# A Nanobody Interface on an RNA Recognition Motif

The surface that this nanobody covers on its target, an RNA recognition motif, consists mainly of one helix and the neighbouring β-strand. The helix presents hydrophobic side chains, with acidic residues near its beginning, and a short segment from later in the chain lies beside it.

Target sequence: MVKIFVGGLRPDVSELDLVMYISLYAQVNTIKVVRDKVTKRCKGYAFLEMASQAEAEKAVSMLNGETFSGQVLNIKISEEPAPAPKPYVKASKPYENRRPRS

Starting nanobody: ELQLVESGGGLVQAGGSLTVSCAASGRTFSDYGLAWSRQAPGKERELVAGITDEGNRFYADTVKGRFTISRDNAKNTLYLQMNSLKPEDTAMYYCAAIKISRRSGGEVLEYWGQGTQVTVSG

Predicted complex (target, then binder):
Amino acid sequence: MVKIFVGGLRPDVSELDLVMYISLYAQVNTIKVVRDKVTKRCKGYAFLEMASQAEAEKAVSMLNGETFSGQVLNIKISEEPAPAPKPYVKASKPYENRRPRS
Amino acid sequence: ELQLVESGGGLVQAGGSLTVSCAASGRTFSDYGLAWSRQAPGKERELVAGITDEGNRFYADTVKGRFTISRDNAKNTLYLQMNSLKPEDTAMYYCAAIKISRRSGGEVLEYWGQGTQVTVSG
């Protein structure tokens, strides 16, 4: 899964319209439109997870700079593998240490 | 005119399964993108799943792995199979048909049904 940033979105953007538009050119697995929690209006951008690097590159190639709902899209691949880590993995150390075993 | 009528909603226990359907009439929807959205009381309508005229599918994070969207163009019908249902899935489910101009940056023509209620107890 490769994440892309999609900017240039109107505050009243619809997830439905955006995902269907991008899906004409590349396979989208998930979409997250970033919205103000109080007003629910879009903050101007969304993140999509694309099915592969090739699909992400196709989305950028075909759609970056194109017009959607009267505004020009800014699309780029996010290099960050977004860890939303629930980092648990710590075997607690010990307690004090102690001891194994044997 | 394209007219959409949802059906198949009902009461189901948490963990259960349900299929809702959307029948189109007036014209074929084969060149339309299709989607399901839902609205719970007091909340905004949210996109659940979509499927393009070429068969590419999309799912919201909250339903991914549990819901399957499909279309049968010969029967002019859209489906949503919902498995592992949770009380949070309770909502009015709406069918949409969308035609997007590929040449002019996404001008959109939308048709919506009146909805079918899905209630998940437990």
């Amino acid at each position: 899964m490769v994440k892309i940033f999609v900017g240039g979105l109107r505050p009243d953007v619809s997830e439905l319209d955006l995902v269907m538009y991008i899906s004409l050119y590349a396979q989208v697995n998930t979409i997250k439109v970033v919205r103000d929690k109080v007003t629910k209006r879009c903050k101007g951008y969304a993140f999509l997870e694309m099915a592969s690097q090739a699909e992400a590159e196709k989305a950028v190639s075909m759609l970056n700079g194109e017009t959607f709902s009267g505004q020009v899209l800014n699309i780029k691949i996010s290099e960050e593998p977004a860890p939303a880590p629930k980092p648990y993995v710590k075997a607690s150390k010990p307690y004090e240490n102690r001891r194994p075993r044997s | 005119e394209l007219q959409l009528v949802e059906s198949g909603g009902g009461l189901v226990q948490a963990g259960g399964s349900l299929t809702v359907s959307c029948a189109a009439s007036g014209r074929t929807f084969s060149d339309y993108g299709l989607a399901w959205s839902r609205q719970a009381p007091g909340k905004e309508r949210e996109l659940v799943a979509g499927i393009t005229d070429e068969g590419n599918r999309f799912y919201a994070d909250t339903v991914k792995g549990r819901f399957t969207i499909s279309r049968d163009n010969a029967k002019n019908t859209l489906y949503l199979q919902m498995n592992s249902l949770k009380p949070e899935d309770t909502a009015m489910y709406y069918c949409a048909a969308i035609k997007i101009s590929r040449r002019s940056g996404g001008e959109v023509l939308e048709y919506w049904g009146q909805g079918t209620q899905v209630t998940v107890s437990g």

Numbering is sequential along each chain and follows no antibody scheme. All structures and binding outcomes described here are computational predictions, and none comes from an assay.

In the starting model, binder Ala35, Leu47, Ile98 and Trp112 gather around target Leu16. The binder's CDR3 loop lies over the helix, while CDR2 reaches the strand. Each design is compared with the working design, meaning the best one so far, which is initially the starting nanobody.

## The strand edge and the periphery

The first swap, p.Tyr59His, alters a CDR2 residue that grazes target Asn29 and Thr30. What happens to predicted binding is that it stays about where it was. His59 brushes only Asn29, which suggests that neither ring contributes much, and the swap is not kept.

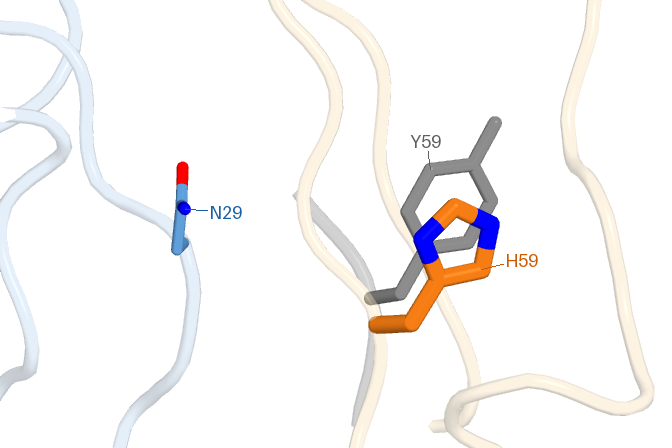
The swap p.Tyr59His beside target Asn29, with the old side chain in gray, the new one in orange and the target in blue. Dashes in these pictures mark polar contacts in a single prediction; the description keeps to bonds found in a majority of the models.

In p.Ala35Leu + p.Tyr59Leu + p.Val108His + p.Glu110Asn, binder Tyr59 changes along with Ala35, which rests on target Leu16, and Val108 and Glu110, which sit by target Asp17. These swaps, when placed in the working design, shift predicted binding unfavorably. The variant cannot be placed reliably on the target. Any benefit of removing the negative charge near Asp17 appears to be outweighed, although no single swap can be blamed.

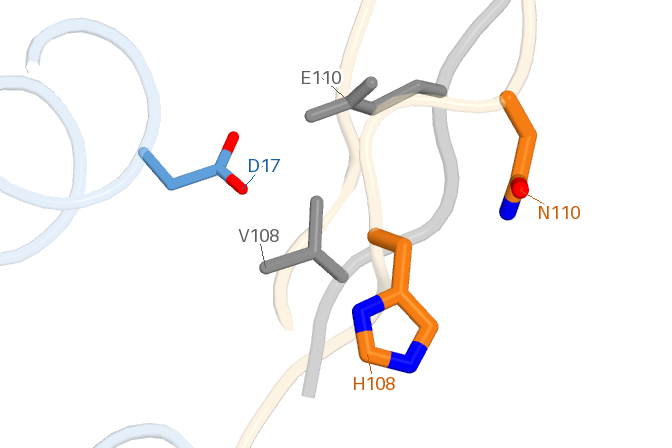
The swaps p.Val108His + p.Glu110Asn near target Asp17, superimposed on the working design's pose.

The CDR1 swap p.Thr28Ser replaces a residue with no lasting target contact. In terms of predicted binding, the variant is essentially unchanged. Ser28 also stays clear of the target, so the missing methyl group probably matters little, and Thr28 remains.

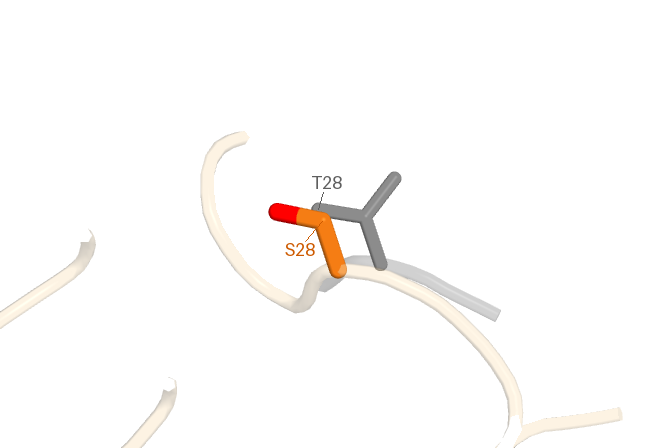
The swap p.Thr28Ser, with no target residue near enough to draw.

## The helix and its flanks

With p.Gly106Trp, a bulky ring replaces a CDR3 glycine that skims target Tyr21, Thr67 and Phe68. The sequence containing it is predicted to bind far more loosely. No dependable arrangement of the complex emerges. The loop may lack room for an indole, or may need a backbone conformation that glycine adopts more easily.

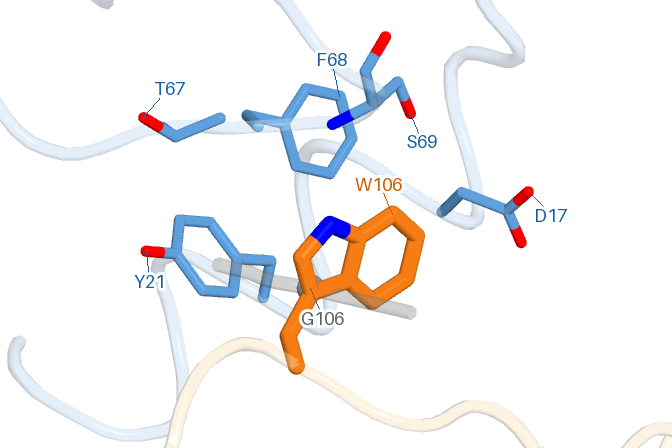
The swap p.Gly106Trp among target Asp17, Tyr21, Thr67, Phe68 and Ser69.

In CDR2, p.Thr52Lys changes a residue that leans against Ser23 of the target helix. Predicted binding goes down with this swap. The binder's position becomes uncertain, possibly because a long, charged side chain fits poorly where a compact threonine sits.

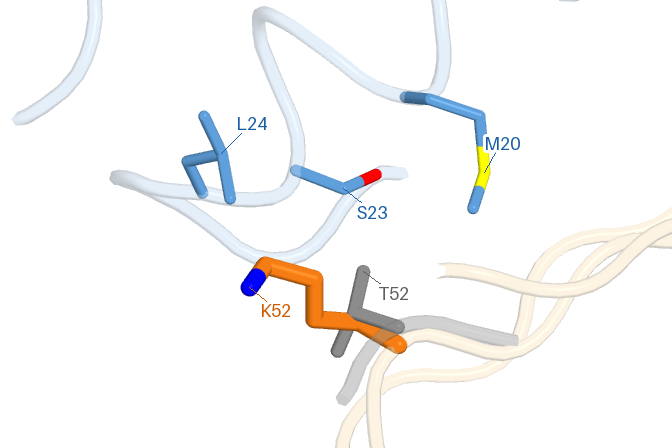
The swap p.Thr52Lys with target Met20, Ser23 and Leu24, superimposed on the working design's pose.

Nearby, p.Glu54Asp shortens an acidic binder side chain that has no consistent partner on the target. Placed in the working design, it leaves computed binding roughly where it was. Asp54 likewise finds no partner. Binder Arg57 gains a backbone hydrogen bond to target Gln27, but this brings no evident advantage, and the swap is set aside.

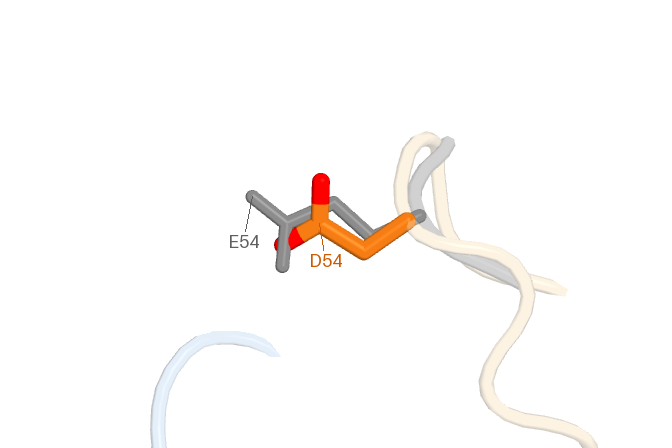
The swap p.Glu54Asp, with no target residue within drawing range.

The design p.Gly33Ser + p.Leu34Ile + p.Ile100Asp + p.Gly105Ser spans CDR1 and CDR3. Binder Gly33 and Leu34 lightly touch target Met20, Ile100 lies against target Met20, Tyr21 and Leu24, and Gly105 shares a backbone hydrogen bond with target Ser69. Binding-wise, the variant is predicted to be severely impaired. Its contacts cannot be assigned with confidence. Burying aspartate against a hydrophobic patch is a plausible cause, since the charge would lose water without compensation, but that swap is not tested alone.

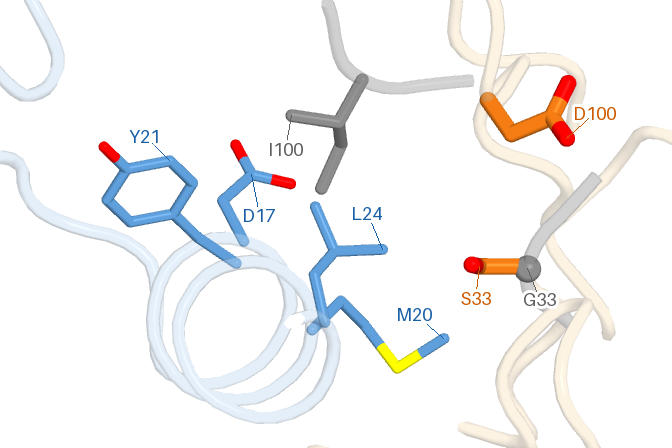
The swaps p.Ile100Asp + p.Gly33Ser with target Asp17, Met20, Tyr21 and Leu24, superimposed on the working design's pose.

The swap p.Arg57Gln removes a positive charge from a CDR2 residue in marginal contact with target Val28. The resulting sequence is expected to bind about as tightly as before. Gln57 only brushes target Gln27 and Val28, so the charge seems dispensable, though Arg57 stays in place.

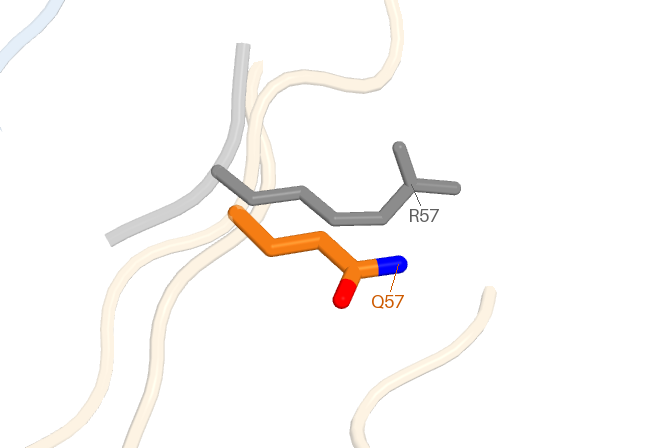
The swap p.Arg57Gln, with no target residue close enough to show.

In p.Ile100Trp, the binder residue covering target Met20, Tyr21 and Leu24 is enlarged. What happens to modelled binding is that it more or less stays put. Trp100 keeps those partners and reaches target Asp17, while binder Val108 loses its contact with that aspartate. Gain and loss may cancel, and the starting nanobody remains the working design.

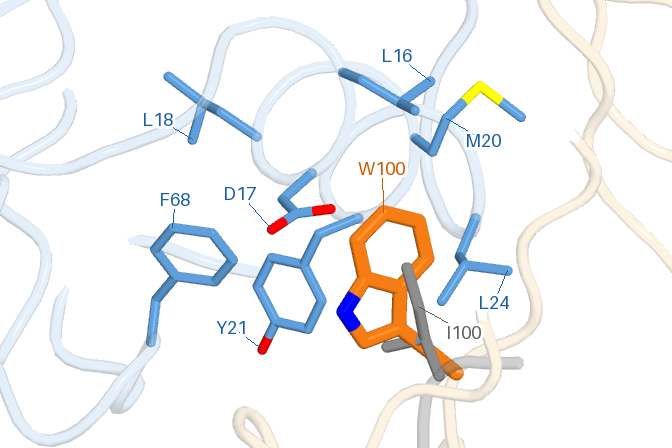
The swap p.Ile100Trp among target residues including Asp17, Met20, Tyr21, Leu24 and Phe68.

The combination p.Thr52Asn + p.Arg57Phe + p.Phe58Leu + p.Gly105Phe involves binder Phe58, which spreads across target Val19 and the stretch from Val28 to Ile31. The other replaced residues meet target Ser23, Val28 and Ser69, respectively. Together the swaps shift predicted binding unfavorably. With no trustworthy model of the complex, the loss cannot be traced to any one of them.

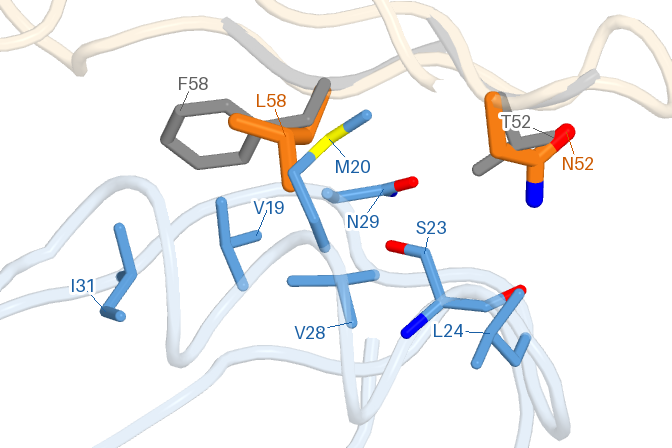
The swaps p.Phe58Leu + p.Thr52Asn with target residues including Val19, Ser23, Val28 and Ile31, superimposed on the working design's pose.

The swap p.Ile100Val trims one carbon from the binder side chain facing target Met20, Tyr21 and Leu24. In predicted binding, the variant is improved, and it becomes the working design. Val100 retains the same partners, and hydrogen bonds involving backbone atoms appear elsewhere: binder Leu47 with target Glu15, binder Tyr59 with target Ile31, and binder Arg102 with target Leu24. A smaller hydrophobic residue may let the whole nanobody settle more closely while still covering the patch.

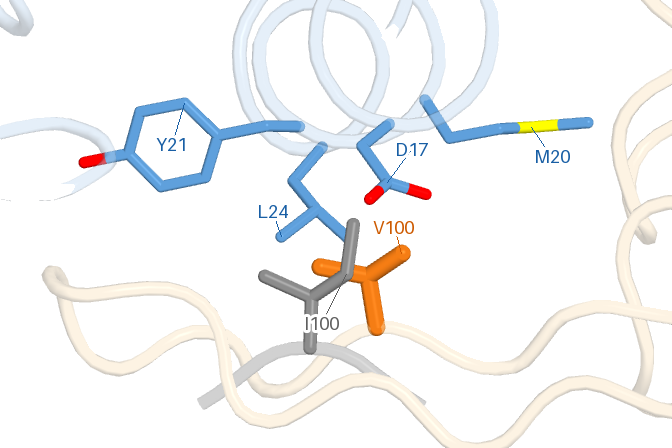
The swap p.Ile100Val with target Asp17, Met20, Tyr21 and Leu24.

## The backbone of the strand

In the working design, binder Tyr59 now pairs its backbone with those of target Asn29 and Ile31, and p.Tyr59Ser removes its ring. The sequence containing this swap is predicted to bind more tightly, so Ser59 is carried forward with Val100. The same hydrogen bonds persist, and the contacts alone do not explain the gain. A small side chain may suit the pairing better than a ring, which would fit the neutral result for histidine, although that arose in a different background.

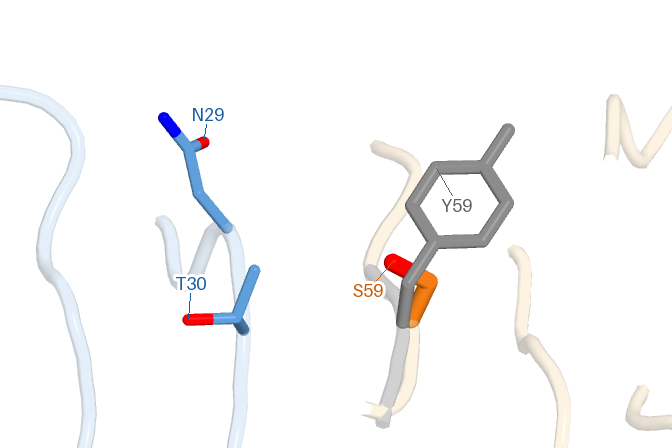
The swap p.Tyr59Ser beside target Asn29 and Thr30.

## The surface beneath CDR3

The swap p.Val108Asp introduces an acid where the binder's valine rests against target Asp17. Predicted binding holds roughly steady. Asp108 makes no persistent contact, as might be expected of like charges, but binder Asp61 gains a backbone hydrogen bond with target Ile31 and binder Arg102 meets target Tyr25. These changes may offset one another, and the swap is not adopted.

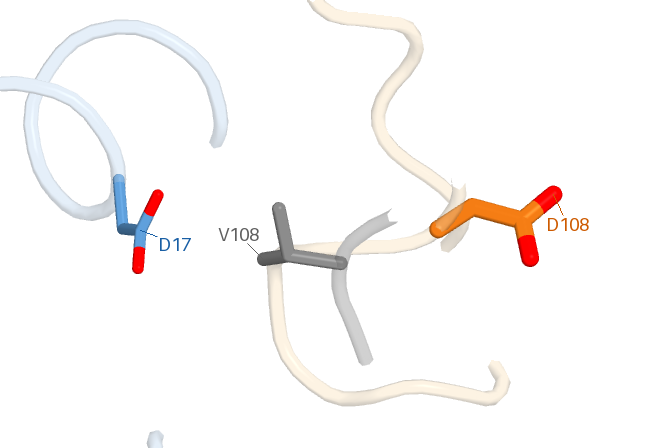
The swap p.Val108Asp near target Asp17.

With p.Val100Trp, tryptophan is again set over target Met20, Tyr21 and Leu24, this time in place of valine. In the working design, it shifts predicted binding very unfavorably. Trp100 adds target Asp17 to those partners, but the nanobody moves: its Arg102 loses both packing and hydrogen bonding with target Leu24, and its Val108 leaves Asp17. A residue that matches isoleucine in the starting nanobody thus falls well short of valine here, perhaps because its bulk undoes the seating that valine allows.

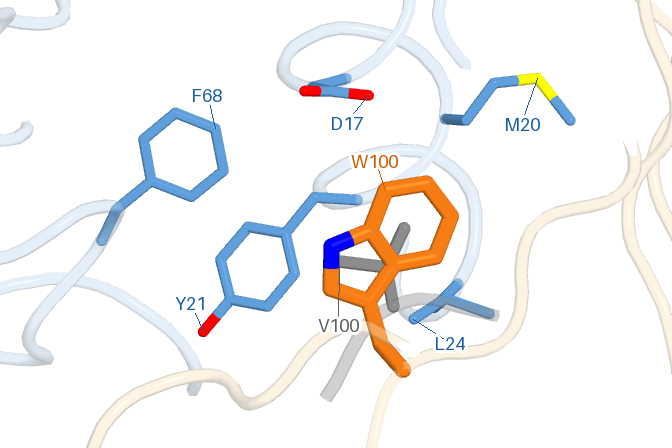
The swap p.Val100Trp with target Asp17, Met20, Tyr21, Leu24 and Phe68, the earlier binder superimposed on the variant's pose.

The design p.Ser59Tyr + p.Lys99Arg + p.Val100Ile + p.Leu109Glu restores the original residues at the strand pairing and the hydrophobic patch, and changes Lys99 and Leu109, which have no stable target contact. Binding-wise, the variant is predicted to be greatly impaired. Tyr59 merely grazes target Asn29, without the backbone pairing, and Ile100 meets target Tyr21 and Leu24 but not Met20. Arg99 and Glu109 stay off the target. The reversions are the likeliest cause, given the earlier single swaps, although this design does not separate the effects.

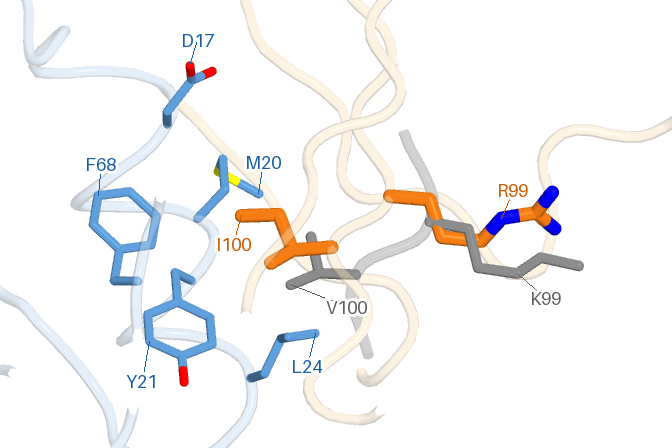
The swaps p.Val100Ile + p.Lys99Arg with target Asp17, Met20, Tyr21, Leu24 and Phe68.

The swap p.Gly105Tyr adds a ring to a CDR3 position that now only skims target Thr67, Phe68 and Ser69. This sequence is predicted to bind with much the same tightness. Yet Tyr105 hydrogen bonds to target Asp17, lies against Tyr21, Phe68 and Ser69, and pairs its backbone with Thr67. The added contacts do not explain the flat result, unless ordering the loop and displacing water cost as much as they return. Gly105 is retained.

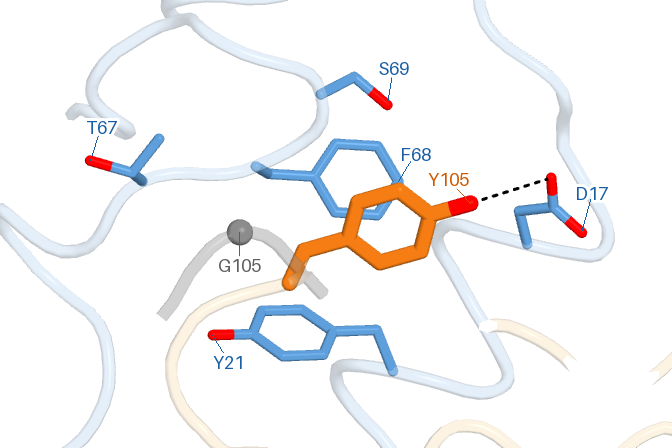
The swap p.Gly105Tyr among target Asp17, Tyr21, Thr67, Phe68 and Ser69.

## From the strand across the helix

In p.Arg57Thr + p.Phe58Val + p.Glu107Ser + p.Leu109Glu, the most engaged binder residue is Phe58, now against target Val19, Met20, Val28 and Asn29. Arg57 brushes the latter two, while Glu107 and Leu109 have no regular target partner. What happens to predicted binding is that it goes up, and all four swaps enter the working design.

Val58 contacts target Val19, Val28, Asn29 and Thr30, Thr57 remains peripheral, Ser107 grazes target Asp17, and Glu109 stays clear. Binder Asp61 gains a backbone hydrogen bond with target Ile31, while binder Val108 loses touch with Asp17. Smaller CDR2 side chains may ease the approach to the strand, and removing Glu107 may reduce repulsion near Asp17, but no swap can be credited individually.

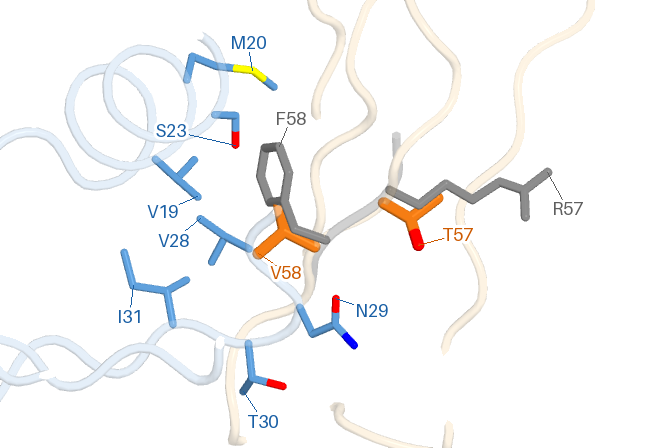
The swaps p.Phe58Val + p.Arg57Thr with target Val19, Met20, Ser23 and Val28 to Ile31.

The CDR1 swap p.Gly33Tyr replaces a glycine in faint contact with target Met20. Placed in the working design, it shifts computed binding sharply for the worse and is discarded. Tyr33 presses against Met20, but binder Ile98 loses contact with target Asp17. The ring may act as a wedge between binder and helix, though the contact changes are modest for so large a loss.

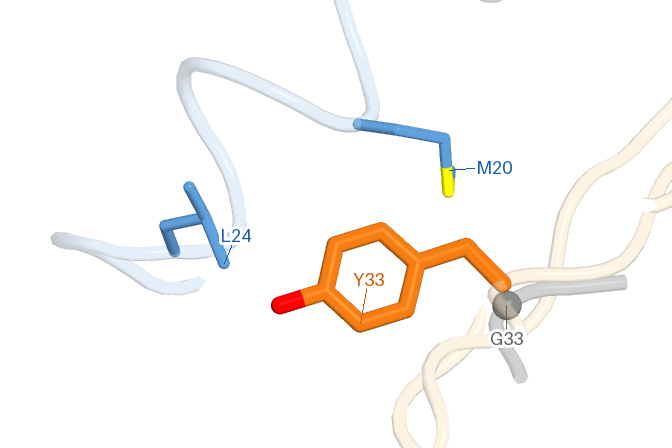
The swap p.Gly33Tyr beside target Met20 and Leu24.

In CDR3, p.Ser101Phe enlarges a residue that just reaches target Tyr21. In predicted binding, the variant is heavily impaired. Phe101 finds no steady partner. Although binder Leu47 gains contact with target Leu16, the backbone hydrogen bonds from binder Asp61 to target Ile31 and from binder Arg102 to target Tyr25 disappear. The ring probably disturbs the loop and, through it, the seating of the binder.

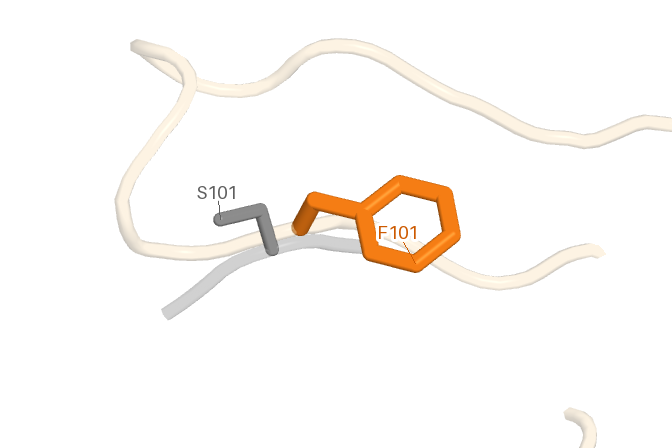
The swap p.Ser101Phe, with no target residue near enough to draw.

## The interface as a whole

The best design overall carries p.Arg57Thr + p.Phe58Val + p.Tyr59Ser + p.Ile100Val + p.Glu107Ser + p.Leu109Glu. It is predicted to bind far better than the starting nanobody, and its interface is modelled with confidence.

Final sequence: ELQLVESGGGLVQAGGSLTVSCAASGRTFSDYGLAWSRQAPGKERELVAGITDEGNTVSADTVKGRFTISRDNAKNTLYLQMNSLKPEDTAMYYCAAIKVSRRSGGSVEEYWGQGTQVTVSG

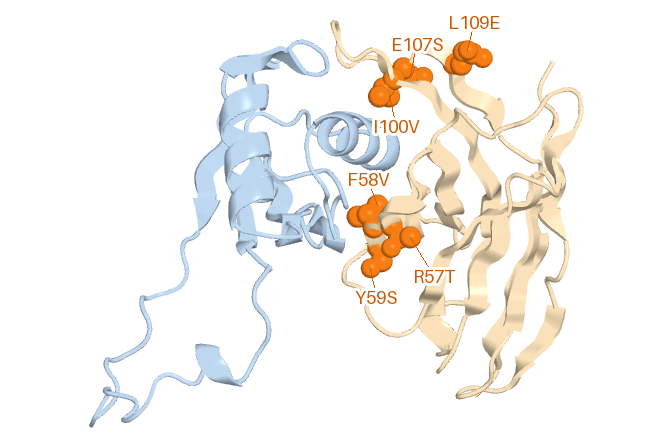
The whole final complex, with the target in pale blue, the binder in pale orange and the side chains that differ from the start as orange spheres.

On the helix, the predictions favor a closely fitting hydrophobic surface. Binder Ala35, Ile98 and Trp112 surround target Leu16, and binder Leu47 covers target Glu15 and Val19. Position 100 faces target Met20, Tyr21 and Leu24, where valine fares better than isoleucine or tryptophan, and binder Arg102 holds the end of the helix at Leu24 and Tyr25.

Along the strand, the predictions favor backbone pairing accompanied by small side chains: serine at binder position 59 and, as part of a combined change, valine at 58 and threonine at 57. Ser59 pairs with target Asn29 and Ile31, binder Asp61 also pairs with Ile31, and binder Lys64 forms a salt bridge with target Glu49.

The swaps to avoid are those that put a large aromatic residue at binder position 33, 101 or 106, lysine at 52 or, less certainly, an acid at 100. Tyrosine at 105 and aspartate at 108 are tolerated without predicted benefit. Overall, the models favor compact side chains that let the binder meet helix and strand together, and extra contacts from a bulky residue do not in themselves improve predicted binding.